User: A lone arginine sits on a helix beside two tyrosines and a hydrophobic patch in my target, a bacterial GyrI-like small molecule binding domain protein.

Target: METIVIKLNPELLENPDLDLRYTVPDRIEELSDKKIMDNGYDYLEGQNNPIGIWMKTESAEQNYQFIIDMLKKEMFLENDLSKSAEIYISKSDCDELENCKKVYPL

Starting nanobody: EVQLVESGGGLVQPGGSLTLSCAASGFTISGFEKAWYRQAPGKKRELVAGIDVWGGTYYADSVKGRFTISRDNAKNSVYLQMNSLRAEDTAVYYCAAVYWHRGVGGTRLEYWGQGTLVTVSS

Folding the sequences together gives this model.
Amino acid sequence: METIVIKLNPELLENPDLDLRYTVPDRIEELSDKKIMDNGYDYLEGQNNPIGIWMKTESAEQNYQFIIDMLKKEMFLENDLSKSAEIYISKSDCDELENCKKVYPL
Amino acid sequence: EVQLVESGGGLVQPGGSLTLSCAASGFTISGFEKAWYRQAPGKKRELVAGIDVWGGTYYADSVKGRFTISRDNAKNSVYLQMNSLRAEDTAVYYCAAVYWHRGVGGTRLEYWGQGTLVTVSS
Repeated sequence: METIVIKLNPELLENPDLDLRYTVPDRIEELSDKKIMDNGYDYLEGQNNPIGIWMKTESAEQNYQFIIDMLKKEMFLENDLSKSAEIYISKSDCDELENCKKVYPL
Repeated sequence: EVQLVESGGGLVQPGGSLTLSCAASGFTISGFEKAWYRQAPGKKRELVAGIDVWGGTYYADSVKGRFTISRDNAKNSVYLQMNSLRAEDTAVYYCAAVYWHRGVGGTRLEYWGQGTLVTVSS
């Protein structure tokens, strides 16, 4: 399984709400018909305690654009996440963000 | 070593106010979810108030509008402002900090203080 990480920094959100750690991966699972599945969340290092929402899929390279497109079409708890989220990928079952490649924003 | 140390408890008259403090040492509390619990004699420990890592707060119905949880990450501390105190608020108050990490099978860390006694009595 390959890795997609969605990083959210509360400083950049219109309405910082930690329930995003649940609503975002749930919606991605639903819309992707479980091709992209929830793999938990954690608290990342950095100012203001950003979070990482970890997702697993068969091909991160083929699936991360789906997430970008979704974030541009939908609001999540009154946030436009396309304006603030960072997306990282790895071809492995990565568990450290520093070992993943940032793909959004470019 | 890891510690949470509560202070500020004492004897107060009904309608009075107290501020409880909880100082963390041996770890950085800012990345933890923080909460105050209380336990009256012969009763189960109950949640009083909590504050999440993004500053969202929640309260037990019995204390809403009277108590305020806050944090100061620079001082590595959590506070509970207690106003309009009642006899039913008499309890030992405990500070707790909880951390989640998805790696290594979803590790949960949970630290507790030793408690500070609050007595509300005329």

How does the nanobody meet this site?

Reply: Every structure and binding effect here is computed, not measured. With each chain numbered sequentially rather than by an antibody scheme, binder Glu33 in CDR1 forms a salt bridge with that arginine, Arg21. CDR2 covers the hydrophobic patch, and CDR3 lies along the target strand carrying Tyr41 and Tyr43. Each variant is compared with the parent, the best design so far.

User: Binder Trp54 packs against target Pro10, Leu13, Pro16, Asp17, Leu18 and Ile51, and hydrogen-bonds to the Asn49 backbone. I need a binder at least as good as the parent. Does Trp54→Leu clear that bar?

Reply: No, it is predicted to fall short. No reliable bound pose emerges, perhaps because leucine covers less of the patch and cannot donate that hydrogen bond.

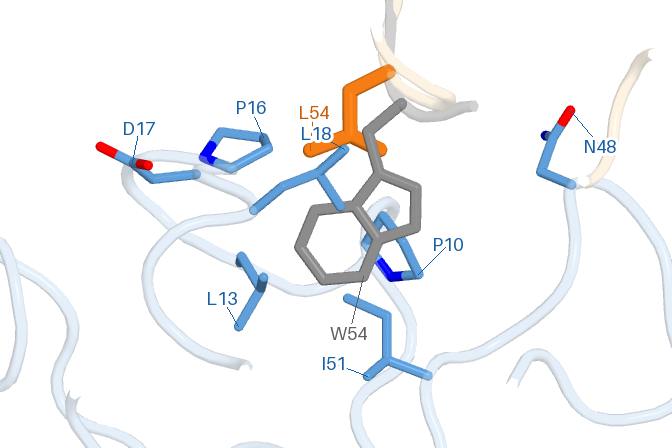
Trp54→Leu, with the old side chain gray, the new one orange, and target residues including Pro10, Leu18 and Ile51 blue. Each close-up shows one of several predicted models, with close polar atoms joined by dashes; the text goes by what most predictions agree on, which may be fewer bonds.

User: Binder Asp52 rests against target Leu18. Tag Asp52→Met as better, worse or a tie.

Reply: Worse, by prediction, and the binder's placement becomes uncertain. Methionine is a natural partner for leucine, but may be too long here.

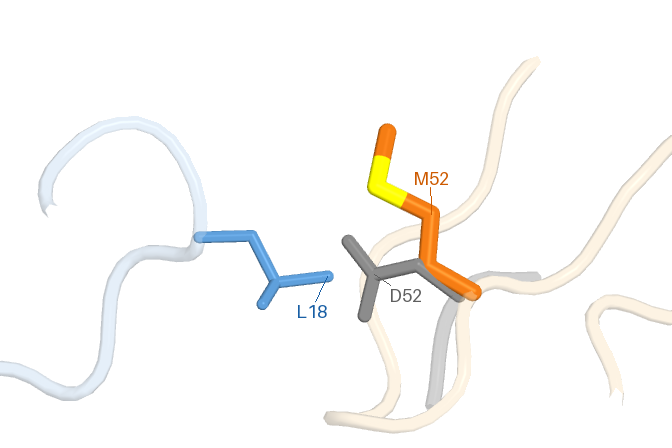
Asp52→Met beside target Leu18.

User: True or false: Trp54→Tyr, at the hydrophobic patch, strengthens binding.

Reply: False; predicted binding gets weaker, with no dependable pose. Tyrosine is aromatic, but its single ring probably cannot reproduce the fit of tryptophan's indole.

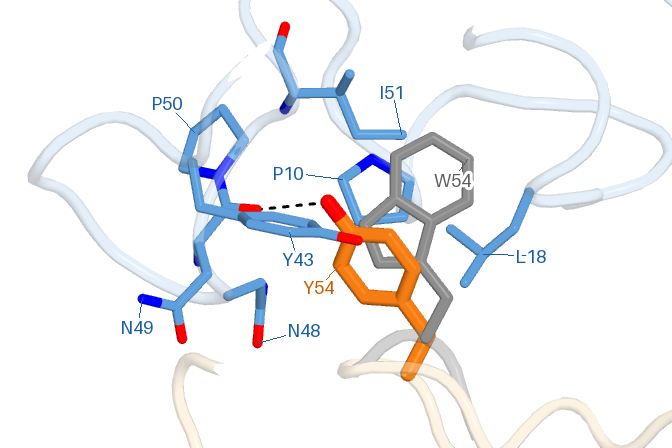
Trp54→Tyr with target Pro10, Leu18, Asn49 and Ile51.

User: Binder Tyr99 leans on target Tyr43. Would Tyr99→Leu be expected to raise or lower binding?

Reply: Neither; it would likely leave binding unchanged. Leucine still meets Tyr43, suggesting that this contact needs no ring.

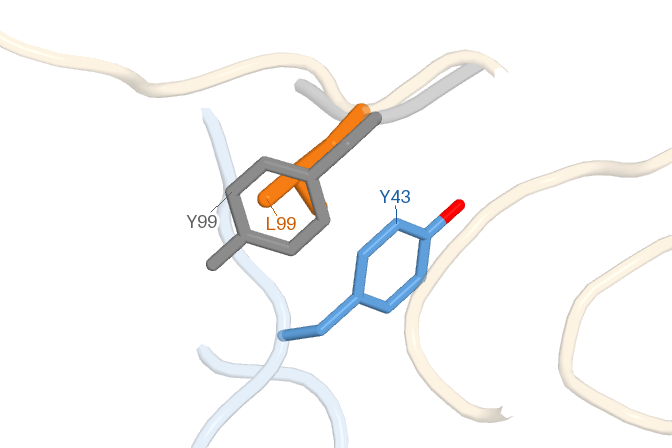
Tyr99→Leu beside target Tyr43.

User: Tell me if Tyr99→Val, at that same contact, compromises binding.

Reply: No, modelled binding is intact. Even the smaller valine reaches target Tyr43, so modest nonpolar contact seems sufficient. Ties leave the parent unchanged, and Tyr99 stays.

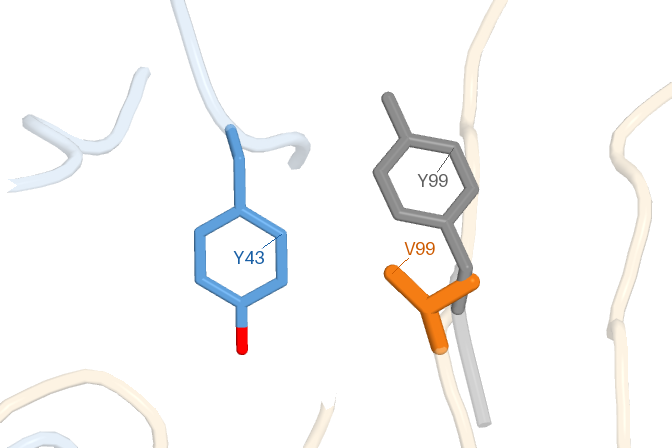
Tyr99→Val beside target Tyr43.

User: Binder Arg102 hydrogen-bonds to the target's Asn39 backbone and contacts its Tyr41, Asp42 and Trp54. Is Arg102→Pro at least as good as the parent?

Reply: Yes, it is predicted to match it. Proline keeps only the Tyr41 contact, while the backbone of binder Trp100 gains a hydrogen bond to that tyrosine, which may offset the losses.

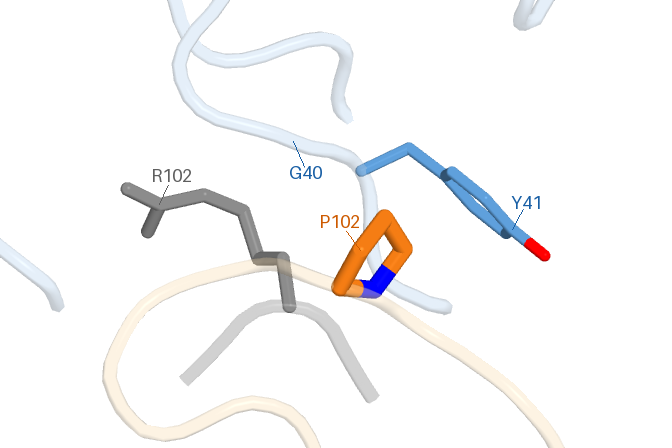
Arg102→Pro with target Gly40 and Tyr41, the old binder superimposed on the new pose.

User: Back at the hydrophobic patch, is binder Trp54→Gln better, worse or a tie?

Reply: Worse, as computed, with no convincing bound arrangement. Glutamine can donate a hydrogen bond as tryptophan does, so the missing feature is probably the broad nonpolar face.

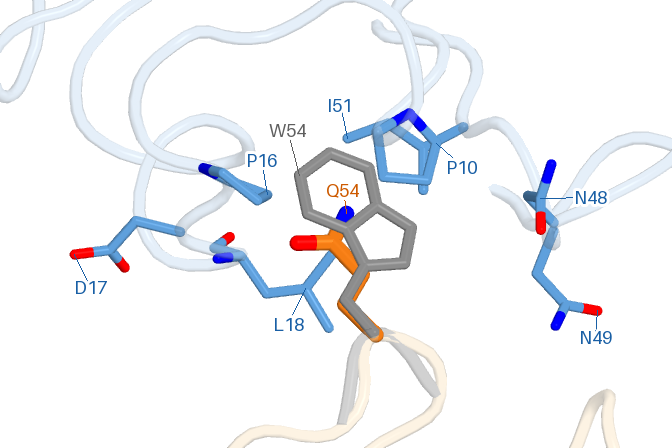
Trp54→Gln superimposed on the parent's pose, with target Pro10, Pro16, Leu18 and Ile51.

User: Binder Trp100 only grazes target Tyr41 and Tyr43. True or false: Trp100→Leu strengthens binding.

Reply: False; predicted binding is essentially unchanged. Leu100 forms a backbone-to-backbone hydrogen bond with target Tyr43, and binder Trp54 reaches target Leu8, without evident benefit. The large ring at position 100 looks dispensable.

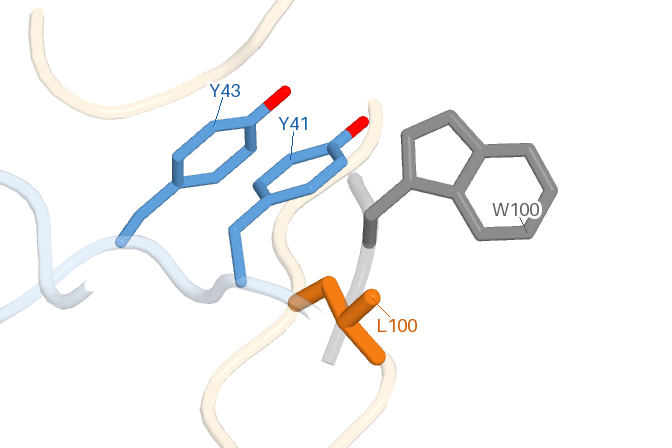
Trp100→Leu with target Tyr41 and Tyr43.

User: Binder Gly31 scarcely reaches target Tyr43 and Asn49. Would Gly31→Tyr be expected to raise or lower binding?

Reply: Raise it, the prediction suggests. Tyr31 settles against Asn49, plausibly covering surface that glycine, with no side chain, leaves open. This variant becomes the parent.

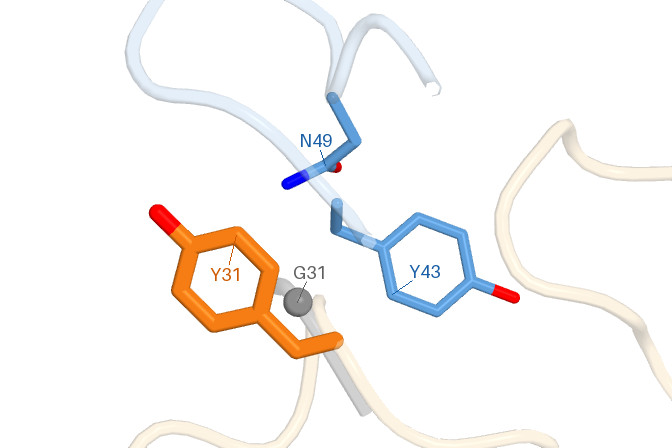
Gly31→Tyr with target Tyr43 and Asn49.

User: In this parent, binder Trp100 just brushes target Tyr41. Tell me if Trp100→Glu compromises binding.

Reply: No, binding is expected to hold. Glutamate only skims target Tyr41 and Asp42, and binder Arg102 loses its packing against Asp42. One marginal side chain apparently replaces another, and the parent stays.

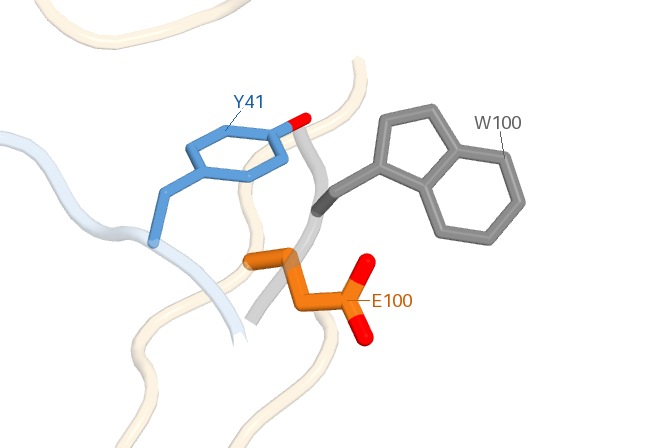
Trp100→Glu beside target Tyr41.

User: Does Trp100→Pro, replacing the same lightly engaged ring, clear the bar set by the parent?

Reply: Yes, and it is predicted to surpass it. Pro100 packs against target Tyr41 and Tyr43. Binder Tyr99, Arg102 and Gly103 gain hydrogen bonds to the backbones of target Tyr43, Asp95 and Asn39, respectively. Since leucine and glutamate only tie, proline's restricted backbone may be what shapes CDR3 to the strand. Pro100 joins Tyr31 in the parent.

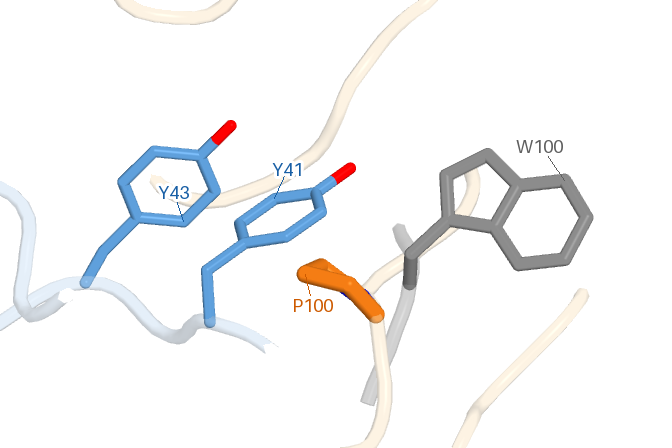
Trp100→Pro with target Tyr41 and Tyr43.

User: Binder Val104 sits against target Asp93. Tag Val104→Gly as better, worse or a tie.

Reply: Better, by a large predicted margin. Gly104 makes only glancing contact with target Asp93, Cys94 and Asp95, and binder Arg102 loses its packing against Asp95, so the contacts do not explain the gain. Glycine might ease the turn, or spare an acidic loop a nonpolar neighbour. The mutation is carried forward.

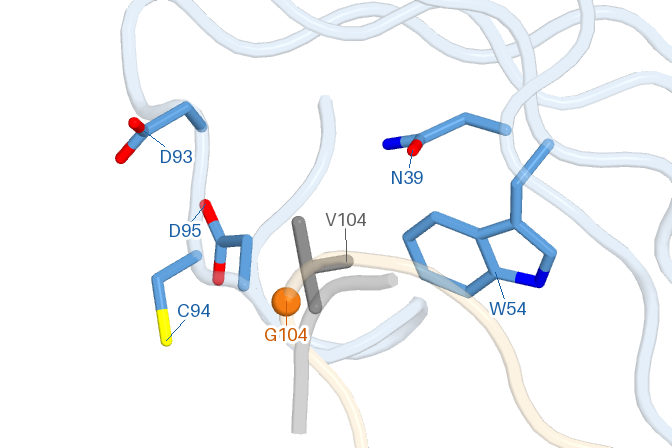
Val104→Gly with target Asp93, Cys94 and Asp95.

User: Binder Arg102 now contacts target Gly40, Tyr41 and Trp54, packs and forms a salt bridge with Asp42, and hydrogen-bonds to the Asp95 backbone. True or false: Arg102→Lys strengthens binding.

Reply: False; modelled binding gets weaker. Lysine keeps everything except the Tyr41 contact, so arginine's flat guanidinium group may offer a fit beyond its charge. Given proline's tie in the starting design, that advantage may depend on the remodelled loop, or on touching Tyr41, which proline also does.

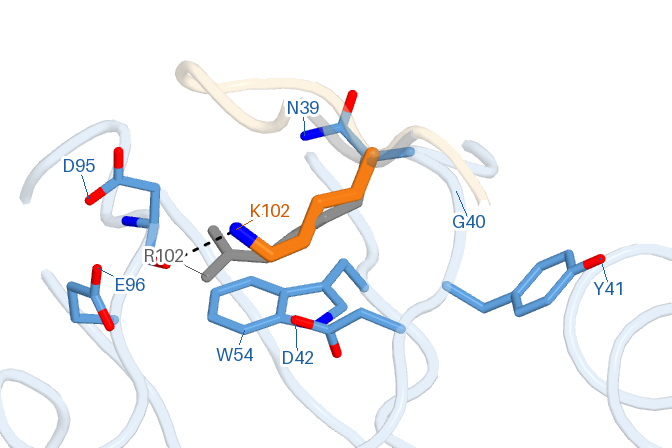
Arg102→Lys with target Gly40, Tyr41, Asp42, Trp54 and Asp95.

User: Binder Glu33 pairs with target Arg21, hydrogen-bonds to Tyr41 and Tyr43, and rests against Tyr41. Would Glu33→Lys be expected to raise or lower binding?

Reply: Lower it, most likely, and the predicted drop is large. No trustworthy pose remains. Reversing the charge probably turns attraction to Arg21 into repulsion, and removes a hydrogen-bond acceptor for the tyrosines.

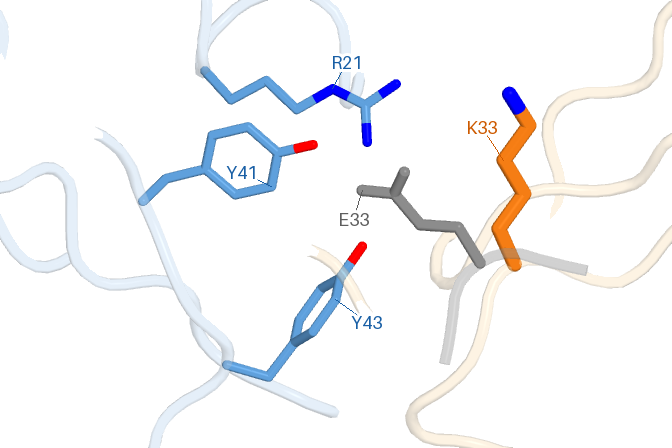
Glu33→Lys with target Arg21, Tyr41 and Tyr43.

User: Binder Gly103 shares a backbone-to-backbone hydrogen bond with target Asn39. Tell me if Gly103→Arg compromises binding.

Reply: Yes, predicted binding is severely compromised. Arg103 contacts target Gly40, Asp42, Trp54 and Asp95, forms a salt bridge with Asp42, and hydrogen-bonds to the Tyr41 and Asp95 backbones. Binder His101 now meets target Gly40 and Tyr41, and binder Gly104 takes over the Asn39 bond. However, binder Glu33 loses its hydrogen bonds to the tyrosines, and Pro100 leaves target Tyr41. The loop appears to slip by one residue, gaining contacts at the expense of more valuable ones.

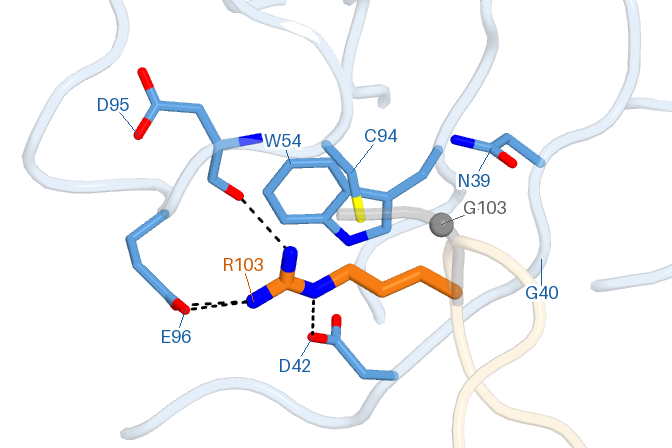
Gly103→Arg with target Asn39, Gly40, Asp42, Trp54 and Asp95.

User: In the current parent, binder Trp54 has its original contacts plus target Leu8. Is Trp54→Tyr at least as good as this parent?

Reply: No, it is predicted to fall far short, again without a reliable pose. The gains in CDR1 and CDR3 apparently cannot make up for losing the indole.

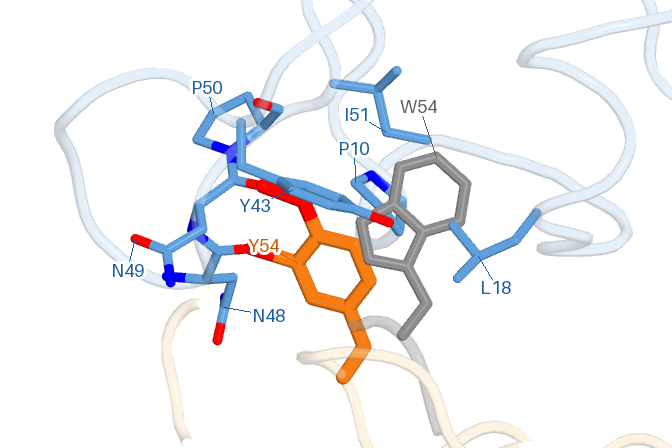
Trp54→Tyr with target Pro10, Leu18, Tyr43, Asn49 and Ile51.

User: Which design comes out best overall?

Reply: Gly31→Tyr/Trp100→Pro/Val104→Gly, which is predicted to bind far better than the start and has a confidently modelled interface.

Sequence: EVQLVESGGGLVQPGGSLTLSCAASGFTISYFEKAWYRQAPGKKRELVAGIDVWGGTYYADSVKGRFTISRDNAKNSVYLQMNSLRAEDTAVYYCAAVYPHRGGGGTRLEYWGQGTLVTVSS

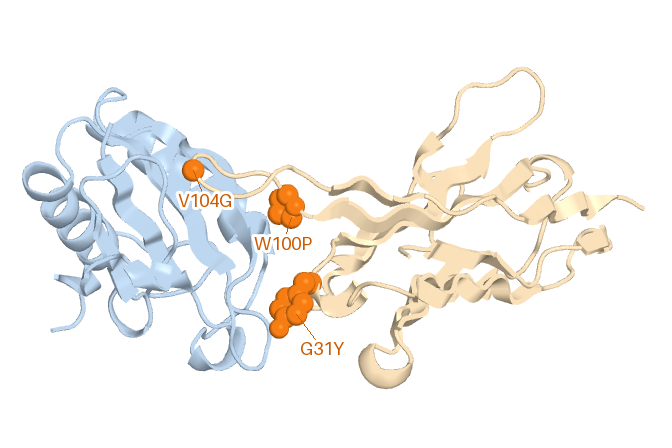
The final complex, target pale blue and binder pale orange, with side chains that differ from the start as orange spheres.

User: What does this target want from a binder?

Reply: The predictions favor two anchors: tryptophan at binder position 54 to span the hydrophobic patch, and glutamate at 33 to engage target Arg21, Tyr41 and Tyr43. Nearby, they prefer tyrosine over glycine at binder position 31, and aspartate over methionine at 52.

In CDR3 they favor proline at 100 against the target tyrosines, arginine at 102 facing target Asp42 in the final loop, and glycines at 103 and 104. Position 99 tolerates leucine or valine, at least in the starting design.

They argue against shrinking binder Trp54, placing a positive charge at 33, treating lysine as equivalent to arginine at 102, or putting arginine at 103 or valine at 104, even where the larger side chain adds contacts.